The target is a GFA family protein from Alphaproteobacteria, with the sequence: MSESMTFTGGCLCGRCRWQATGEPEFAGYCFCSHCRRMSGAGRTPFLGFTENRVRLSGQTSCYEDSSDASLGIIRHFCPNCGTRLYSVPGTAHVLRIFYPGSLDDPERFNPAFSIHASSCVSWESVPGQLDAFEGDVPA

The starting design is a 67-residue minibinder: DDREEIDELELAVFRIYFGAAMLIFRIEKEAESEEGRERARELYREVRRLYREIMREIRRIRREAQQ

The two are predicted to dock like this:
């Protein structure tokens, strides 16, 4: 069978791996402060799939990033090398949001928009060719 | 089975919300006045509030179905 829409990735040390099949639900950049602190970068690319299209191997650690005003998001990372791998948003438990820096082929990432663009820091820029939205879409 | 139907419902609700949010953000971007932009932001906040209420109820239903 063809694997034309198969995405693969993993952490730096190789202990945690992931695979997703089919079209992503979405792909974009986030500029919010939580993503900035989580990733260590001024803009954070993200790539969403439904959980039933995802296969995982290796054991991740997680951090529950919740607040009084939010349903939260559970952020998964490799406990050995620290690579940020994916998150599970409280606003849609059927989603898995992967970080494209963990892709085996990073050119498979095709972002379509930016969110929280008004939070862009002075040493970063919002991609001008993409729609840039001030608000929040699935976290 | 019930779990599969609940998952399909959650995904459908998410997709409707996502489409509405993207449309509202585009409206905000293209607004010609600060008043228009503020109305778009308020509309988004209402849509997001409703979405979160619906998703909390789906989570409750899912939890009950597992018992």
């Amino acid at each position: 069978m063809s694997e034309s829409m198969t995405f693969t990735g993993g952490c730096l040390c190789g202990r945690c791996r992931w695979q997703a099949t089919g079209e992503p639900e979405f792909a974009g950049y986030c500029f919010c402060s939580h993503c900035r602190r989580m990733s260590g970068a001024g803009r954070t690319p993200f790539l969403g799939f439904t959980e039933n299209r995802v296969r995982l191997s290796g054991q991740t650690s997680c951090y529950e990033d919740s607040s009084d005003a939010s349903l939260g998001i559970i952020r998964h990372f490799c406990p050995n090398c620290g690579t940020r791998l994916y998150s599970v948003p409280g606003t849609a438990h059927v989603l898995r949001i992967f970080y494209p820096g963990s892709l085996d082929d990073p050119e498979r990432f095709n972002p379509a928009f930016s969110i929280h663009a008004s939070s862009c820091v002075s040493w970063e820029s919002v991609p001008g060719q993409l729609d840039a939205f001030e608000g929040d879409v699935p976290a | 089975d019930d779990r599969e139907e609940i998952d399909e419902l959650e995904l459908a609700v998410f997709r409707i919300y996502f489409g509405a949010a993207m449309l509202i953000f585009r409206i905000e971007k293209e607004a010609e006045s600060e008043e228009g932009r503020e109305r778009a932001r308020e509309l988004y906040r209402e849509v997001r509030r409703l979405y979160r209420e619906i998703m909390r109820e789906i989570r409750r239903i899912r939890r009950e179905a597992q018992q």

Nothing here has been measured: the structures are predictions, and every judgment about binding is inferred from them.

The site is built mostly from loops, beside strands that carry target residues E25, F26, L95 and F113. The binder's first helix runs from the target's T91–V94 loop, across these strands, to its D131–A139 tail. The second helix lies alongside, reaching the same loop and tail as well as the loop around target L71. Each variant is made from, and compared with, the baseline, meaning the best design so far.

The first variant combines E10Y and R26M in the first helix, and it ranks far worse than the starting design. Binder E10 originally rests against target A92, H93 and V94 and hydrogen-bonds to the backbone of H93 and V94, while binder R26 has no stable partner. The variant cannot be placed reliably on the target. Losing a carboxylate that suits the loop's backbone is a plausible cause, although the effect of R26M cannot be separated out.

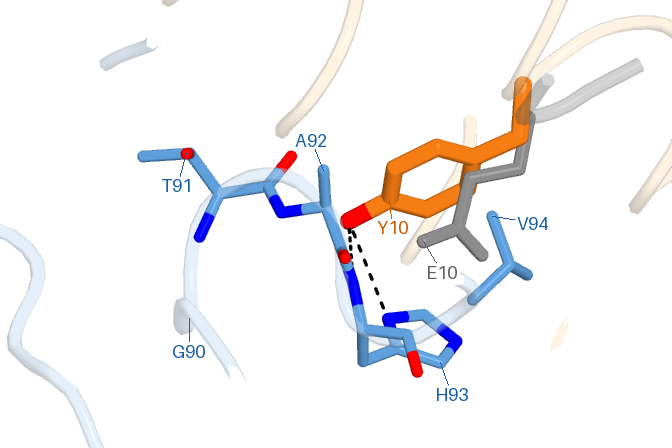
E10Y beside target G90, T91, A92, H93 and V94, with the old side chain in gray, the new one in orange and target residues in blue. The close-ups each come from a single predicted structure, whose polar contacts are dashed; the description keeps to bonds found in a majority of the models.

Pairing F18K in the first helix with R59S in the second leaves predicted affinity about the same. Binder F18 sits among the hydrophobic target residues F26, F113 and P138. Lysine keeps the P138 contact and reaches target E25 with a salt bridge and a backbone hydrogen bond. Binder R59 hydrogen-bonds to target H93, whereas serine only grazes G90. New polar contacts may offset the lost ones, and the baseline stands.

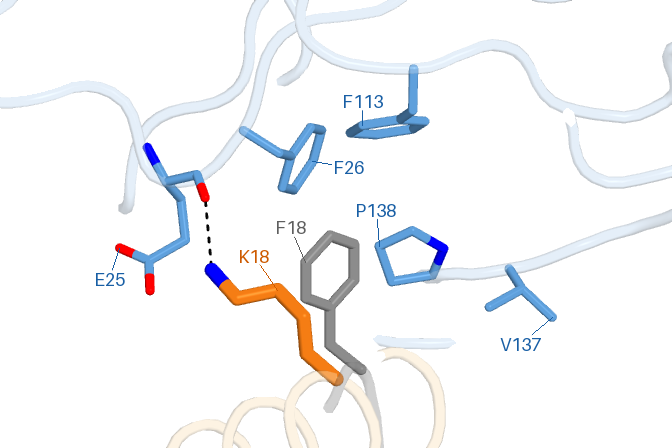
F18K among target E25, F26, F113, V137 and P138.

D7T, early in the first helix, is predicted to be harmful. Threonine keeps the contact with target V94 and removes a negative charge close to target E51, which ought to relieve repulsion. However, binder E10 loses its hydrogen bond to the V94 backbone. Disturbing that neighboring interaction may cost more than the change in charge saves.

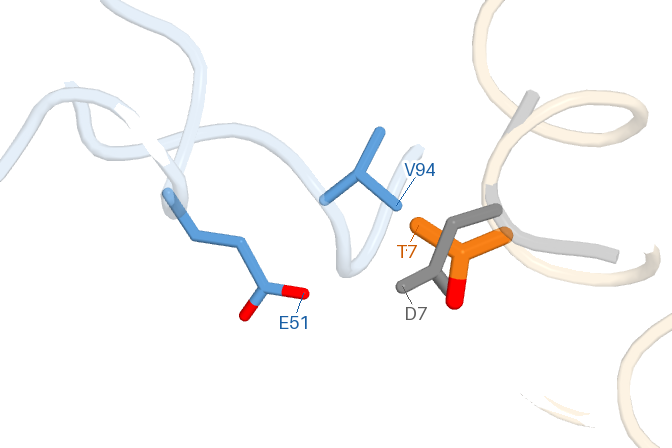
D7T next to target E51 and V94.

With F25Y, farther along the first helix, the modelled interaction is essentially unchanged. Both rings lie against target F133, and tyrosine also meets D131 and A132, hydrogen-bonding to the A132 backbone. Meanwhile, the salt bridge between binder K29 and target D131 disappears. Gain and loss appear to cancel, and the substitution is not kept.

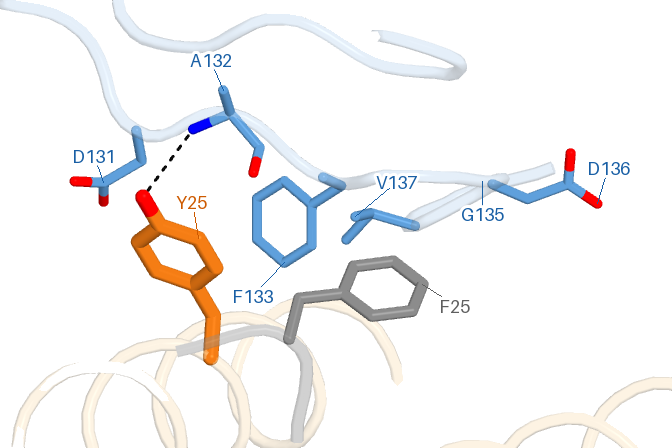
F25Y with target D131, A132, F133, G135, D136 and V137.

The next variant carries M22L in the first helix and R52S in the second, and predicted affinity decreases. Leucine touches target F133 as methionine did. The clearer change is at binder R52, which gives up a hydrogen bond to the backbone of target A69 and contact with S70, leaving a serine that just brushes L71. Either that loss or a poorer fit of the branched leucine could be responsible.

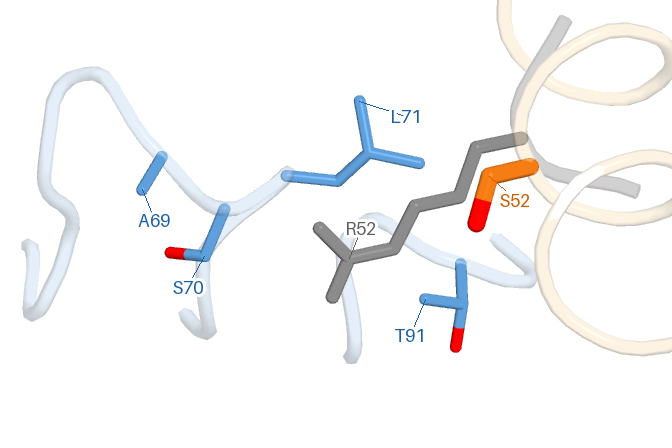
R52S near target A69, S70, L71 and T91.

F25K, in the first helix, is predicted to be helpful. Lysine's long hydrocarbon stem can preserve the contact that phenylalanine made with target F133, and the residue adds contact with D131 and a hydrogen bond to the A132 backbone. Elsewhere, binder R59 gains a hydrogen bond to the backbone of target L71. Tyrosine also bonded to A132 without benefit, so that bond alone is an unlikely explanation. Lysine may do better because it brings positive charge to an acidic stretch while sparing the binder's K29 salt bridge. F25K joins the baseline.

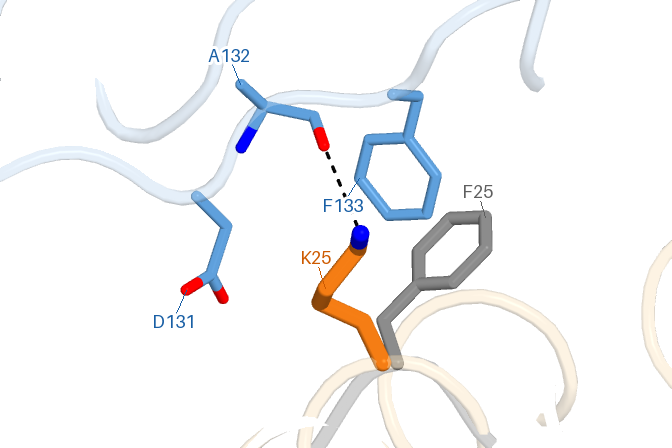
F25K against target D131, A132 and F133, with the old binder laid onto the new pose.

When M55A is introduced in the second helix, the modelled interaction gets stronger. Methionine leans on target T91 and A92, while alanine touches only T91, so the contacts do not account for the gain. Perhaps a small side chain fits more easily against the loop, or alanine's preference for helices steadies the binder. The baseline now carries F25K and M55A.

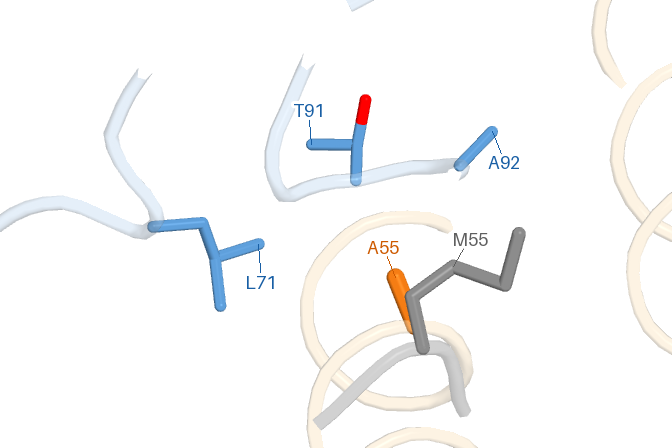
M55A facing target L71, T91 and A92.

Y17W, in the first helix, ranks level with this baseline. Binder Y17 contacts target V137 and hydrogen-bonds to the backbone of D136. Tryptophan retains only the V137 contact, suggesting that the bond is dispensable or that the larger ring compensates for it. Tyrosine stays.

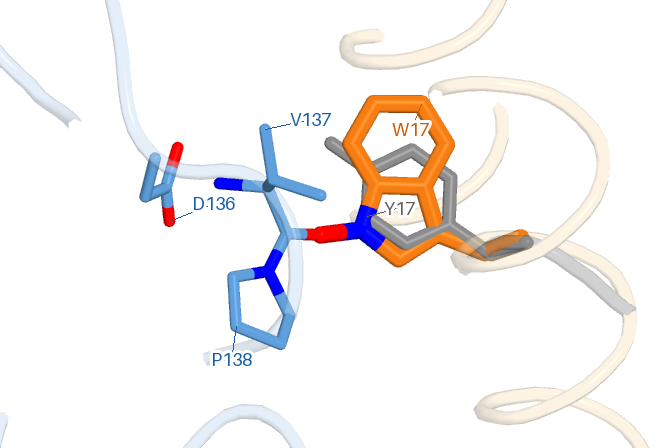
Y17W alongside target D136, V137 and P138.

In the second helix, R56M is predicted to be harmless but brings no gain. Arginine and methionine both rest against target L71. This contact probably depends on the nonpolar length of the side chain more than on its charge, and the baseline keeps arginine.

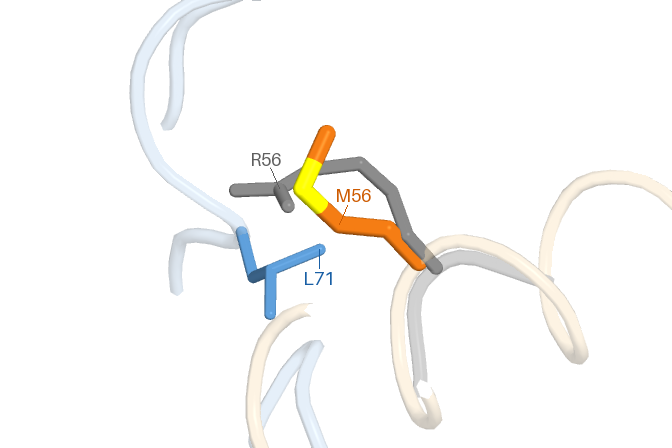
R56M beside target L71.

R59S, now tried alone, makes little difference to predicted affinity. In the current baseline, binder R59 lies against target L71 and hydrogen-bonds to its backbone. Serine makes only glancing contact with target S70 and H93, and binder E10 loses its packing against V94. The arginine's contacts, near the end of the second helix, seem to contribute little, and the variant is set aside.

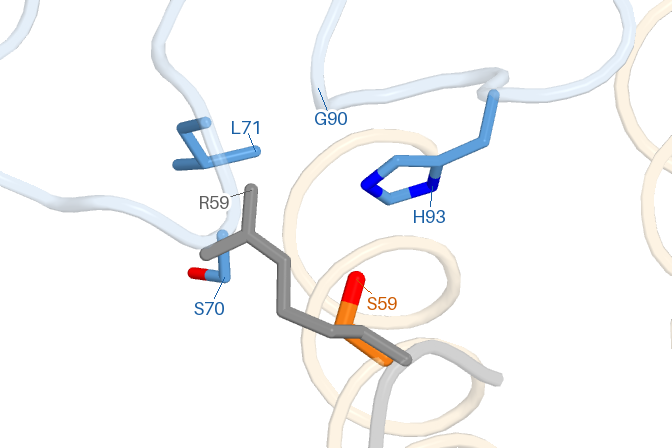
R59S with target S70, L71, G90 and H93.

Substituting R52Y in the second helix leaves the modelled interaction about as strong as before. By this stage, binder R52 touches target L71, forms a salt bridge with D136 and hydrogen-bonds to the backbone of A139. Tyrosine instead sits against L71 and T91 and hydrogen-bonds to D136. This may be an even trade, or the position may matter little, and the baseline is unchanged.

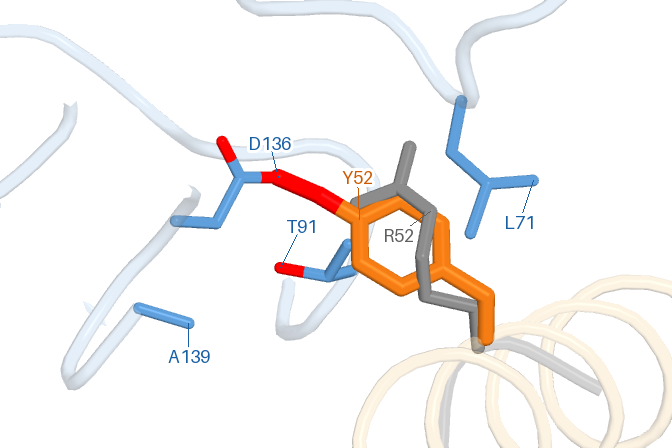
R52Y amid target L71, T91, D136 and A139.

Y44A, earlier in the second helix, is predicted to be harmless. Binder Y44 contacts target F133 and hydrogen-bonds to the backbone of D136, while alanine makes no lasting contact. Binder Y17 also loses its bond to that backbone. The contacts do not explain why so much can be removed, though the result again suggests that bonds to D136 are optional. With no gain, the substitution is not carried forward.

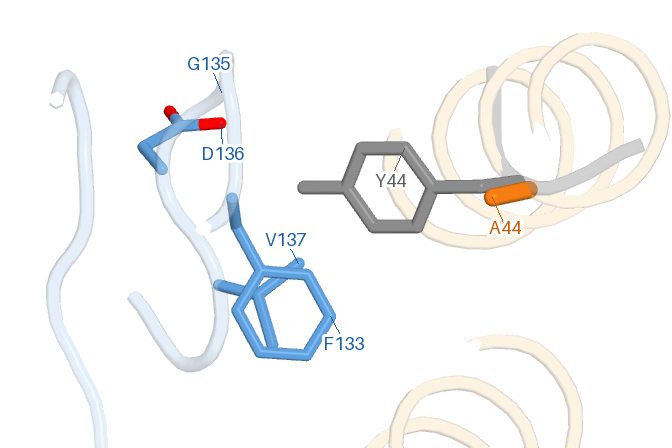
Y44A near target F133, G135, D136 and V137.

Predicted affinity holds steady with R52T. Threonine gives up the arginine's salt bridge to target D136 and its bond to the A139 backbone, and scarcely reaches L71. Since both a large aromatic and a small polar residue are tolerated, binder position 52 appears permissive in this baseline, where arginine remains. That casts some suspicion on M22L in the earlier pair with R52S, although that variant had a different background.

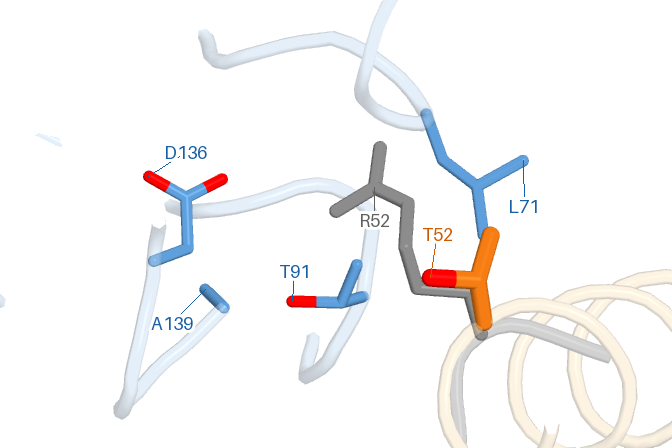
R52T with target L71, T91, D136 and A139.

Together, Y44I and Y51I in the second helix make the modelled interaction weaker. Binder I44 keeps contact with target F133 but lacks the bond to the D136 backbone. Binder Y51 had lain against target T91 and hydrogen-bonded to its backbone, whereas I51 finds no consistent partner. Binder R48 gains contact with D136. Because position 44 tolerated alanine, Y51I is the likelier cause, although it is not tested alone. Isoleucine has neither tyrosine's reach nor its hydroxyl.

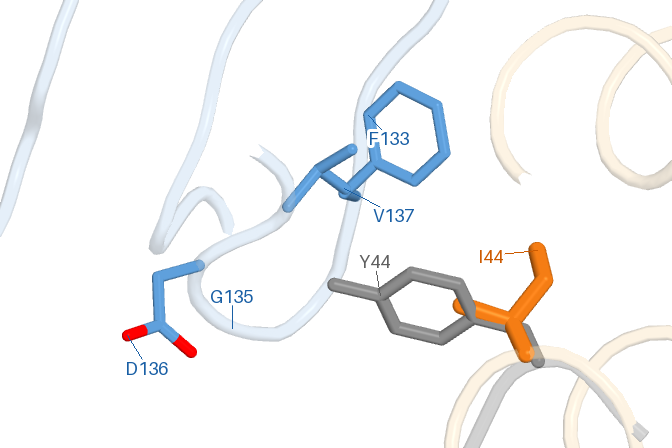
Y44I beside target F133, G135, D136 and V137.

When M22F in the first helix accompanies Y44I, predicted affinity increases. Binder F22 keeps methionine's contacts with target F113 and F133 and extends to V137, while binder I44 still meets F133. Binder Y51 gains contact with target P138. Binder positions 17 and 44 both lose their hydrogen bonds to the D136 backbone, and Y17 no longer touches V137. A rigid aromatic ring plausibly fills this hydrophobic patch better, perhaps using room left by the smaller isoleucine, but the credit belongs to the pair. Both substitutions enter the baseline.

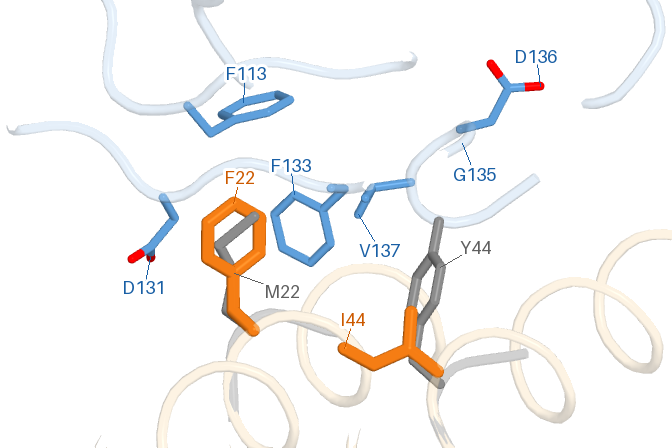
M22F and Y44I with target F113, D131, F133, G135, D136 and V137.

R15L, in the first helix, is predicted to be very harmful. Binder R15 forms a salt bridge with target E25, which the shorter, uncharged leucine hardly touches. Other contacts shift as well: binder Y17 and A21 meet target V137 and F133, respectively, while binder Y51 loses P138. The salt bridge probably helps to position the helix, and the added nonpolar contacts do not seem to replace it. Arginine is retained.

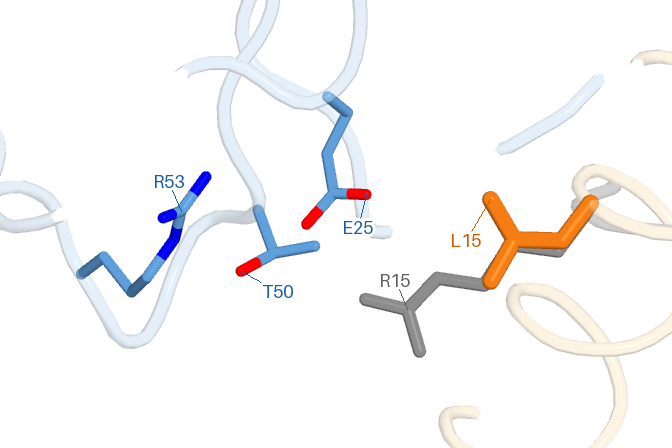
R15L near target E25, T50 and R53.

The best design overall carries M22F, F25K, Y44I and M55A. It ranks far better than the start, and its interface is predicted with confidence. Its sequence is: DDREEIDELELAVFRIYFGAAFLIKRIEKEAESEEGRERARELIREVRRLYREIAREIRRIRREAQQ

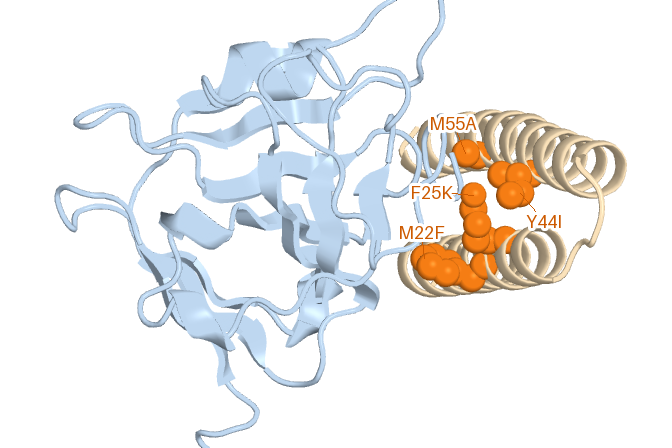
The whole final complex, with the target in pale blue, the binder in pale orange and the side chains that differ from the start as orange spheres.

Against this target, the predictions favor an aromatic center flanked by well-placed polar groups. Binder F14, F18 and F22 cover the hydrophobic surface formed by target F26, L95, F113, F133, V137 and P138, with F22 favored in combination with I44. Around them, the models prefer glutamate at binder position 10 for the backbone of target H93 and V94, arginine at 15 for target E25, and lysine at 25 beside target D131 and F133. Facing target T91, they favor tyrosine at binder position 51 and a small alanine at 55. The evidence for positions 10, 22 and 51 comes only from paired substitutions.

Binder positions 17, 44, 52, 56 and 59 each accept at least one replacement with little predicted effect, and even position 18 accepts lysine when paired with R59S. The changes to avoid are those that remove the binder's R15 salt bridge, loosen the hold of E10 on the target loop, as D7T appears to do, or take Y51 away from target T91, along with the combination of M22L and R52S.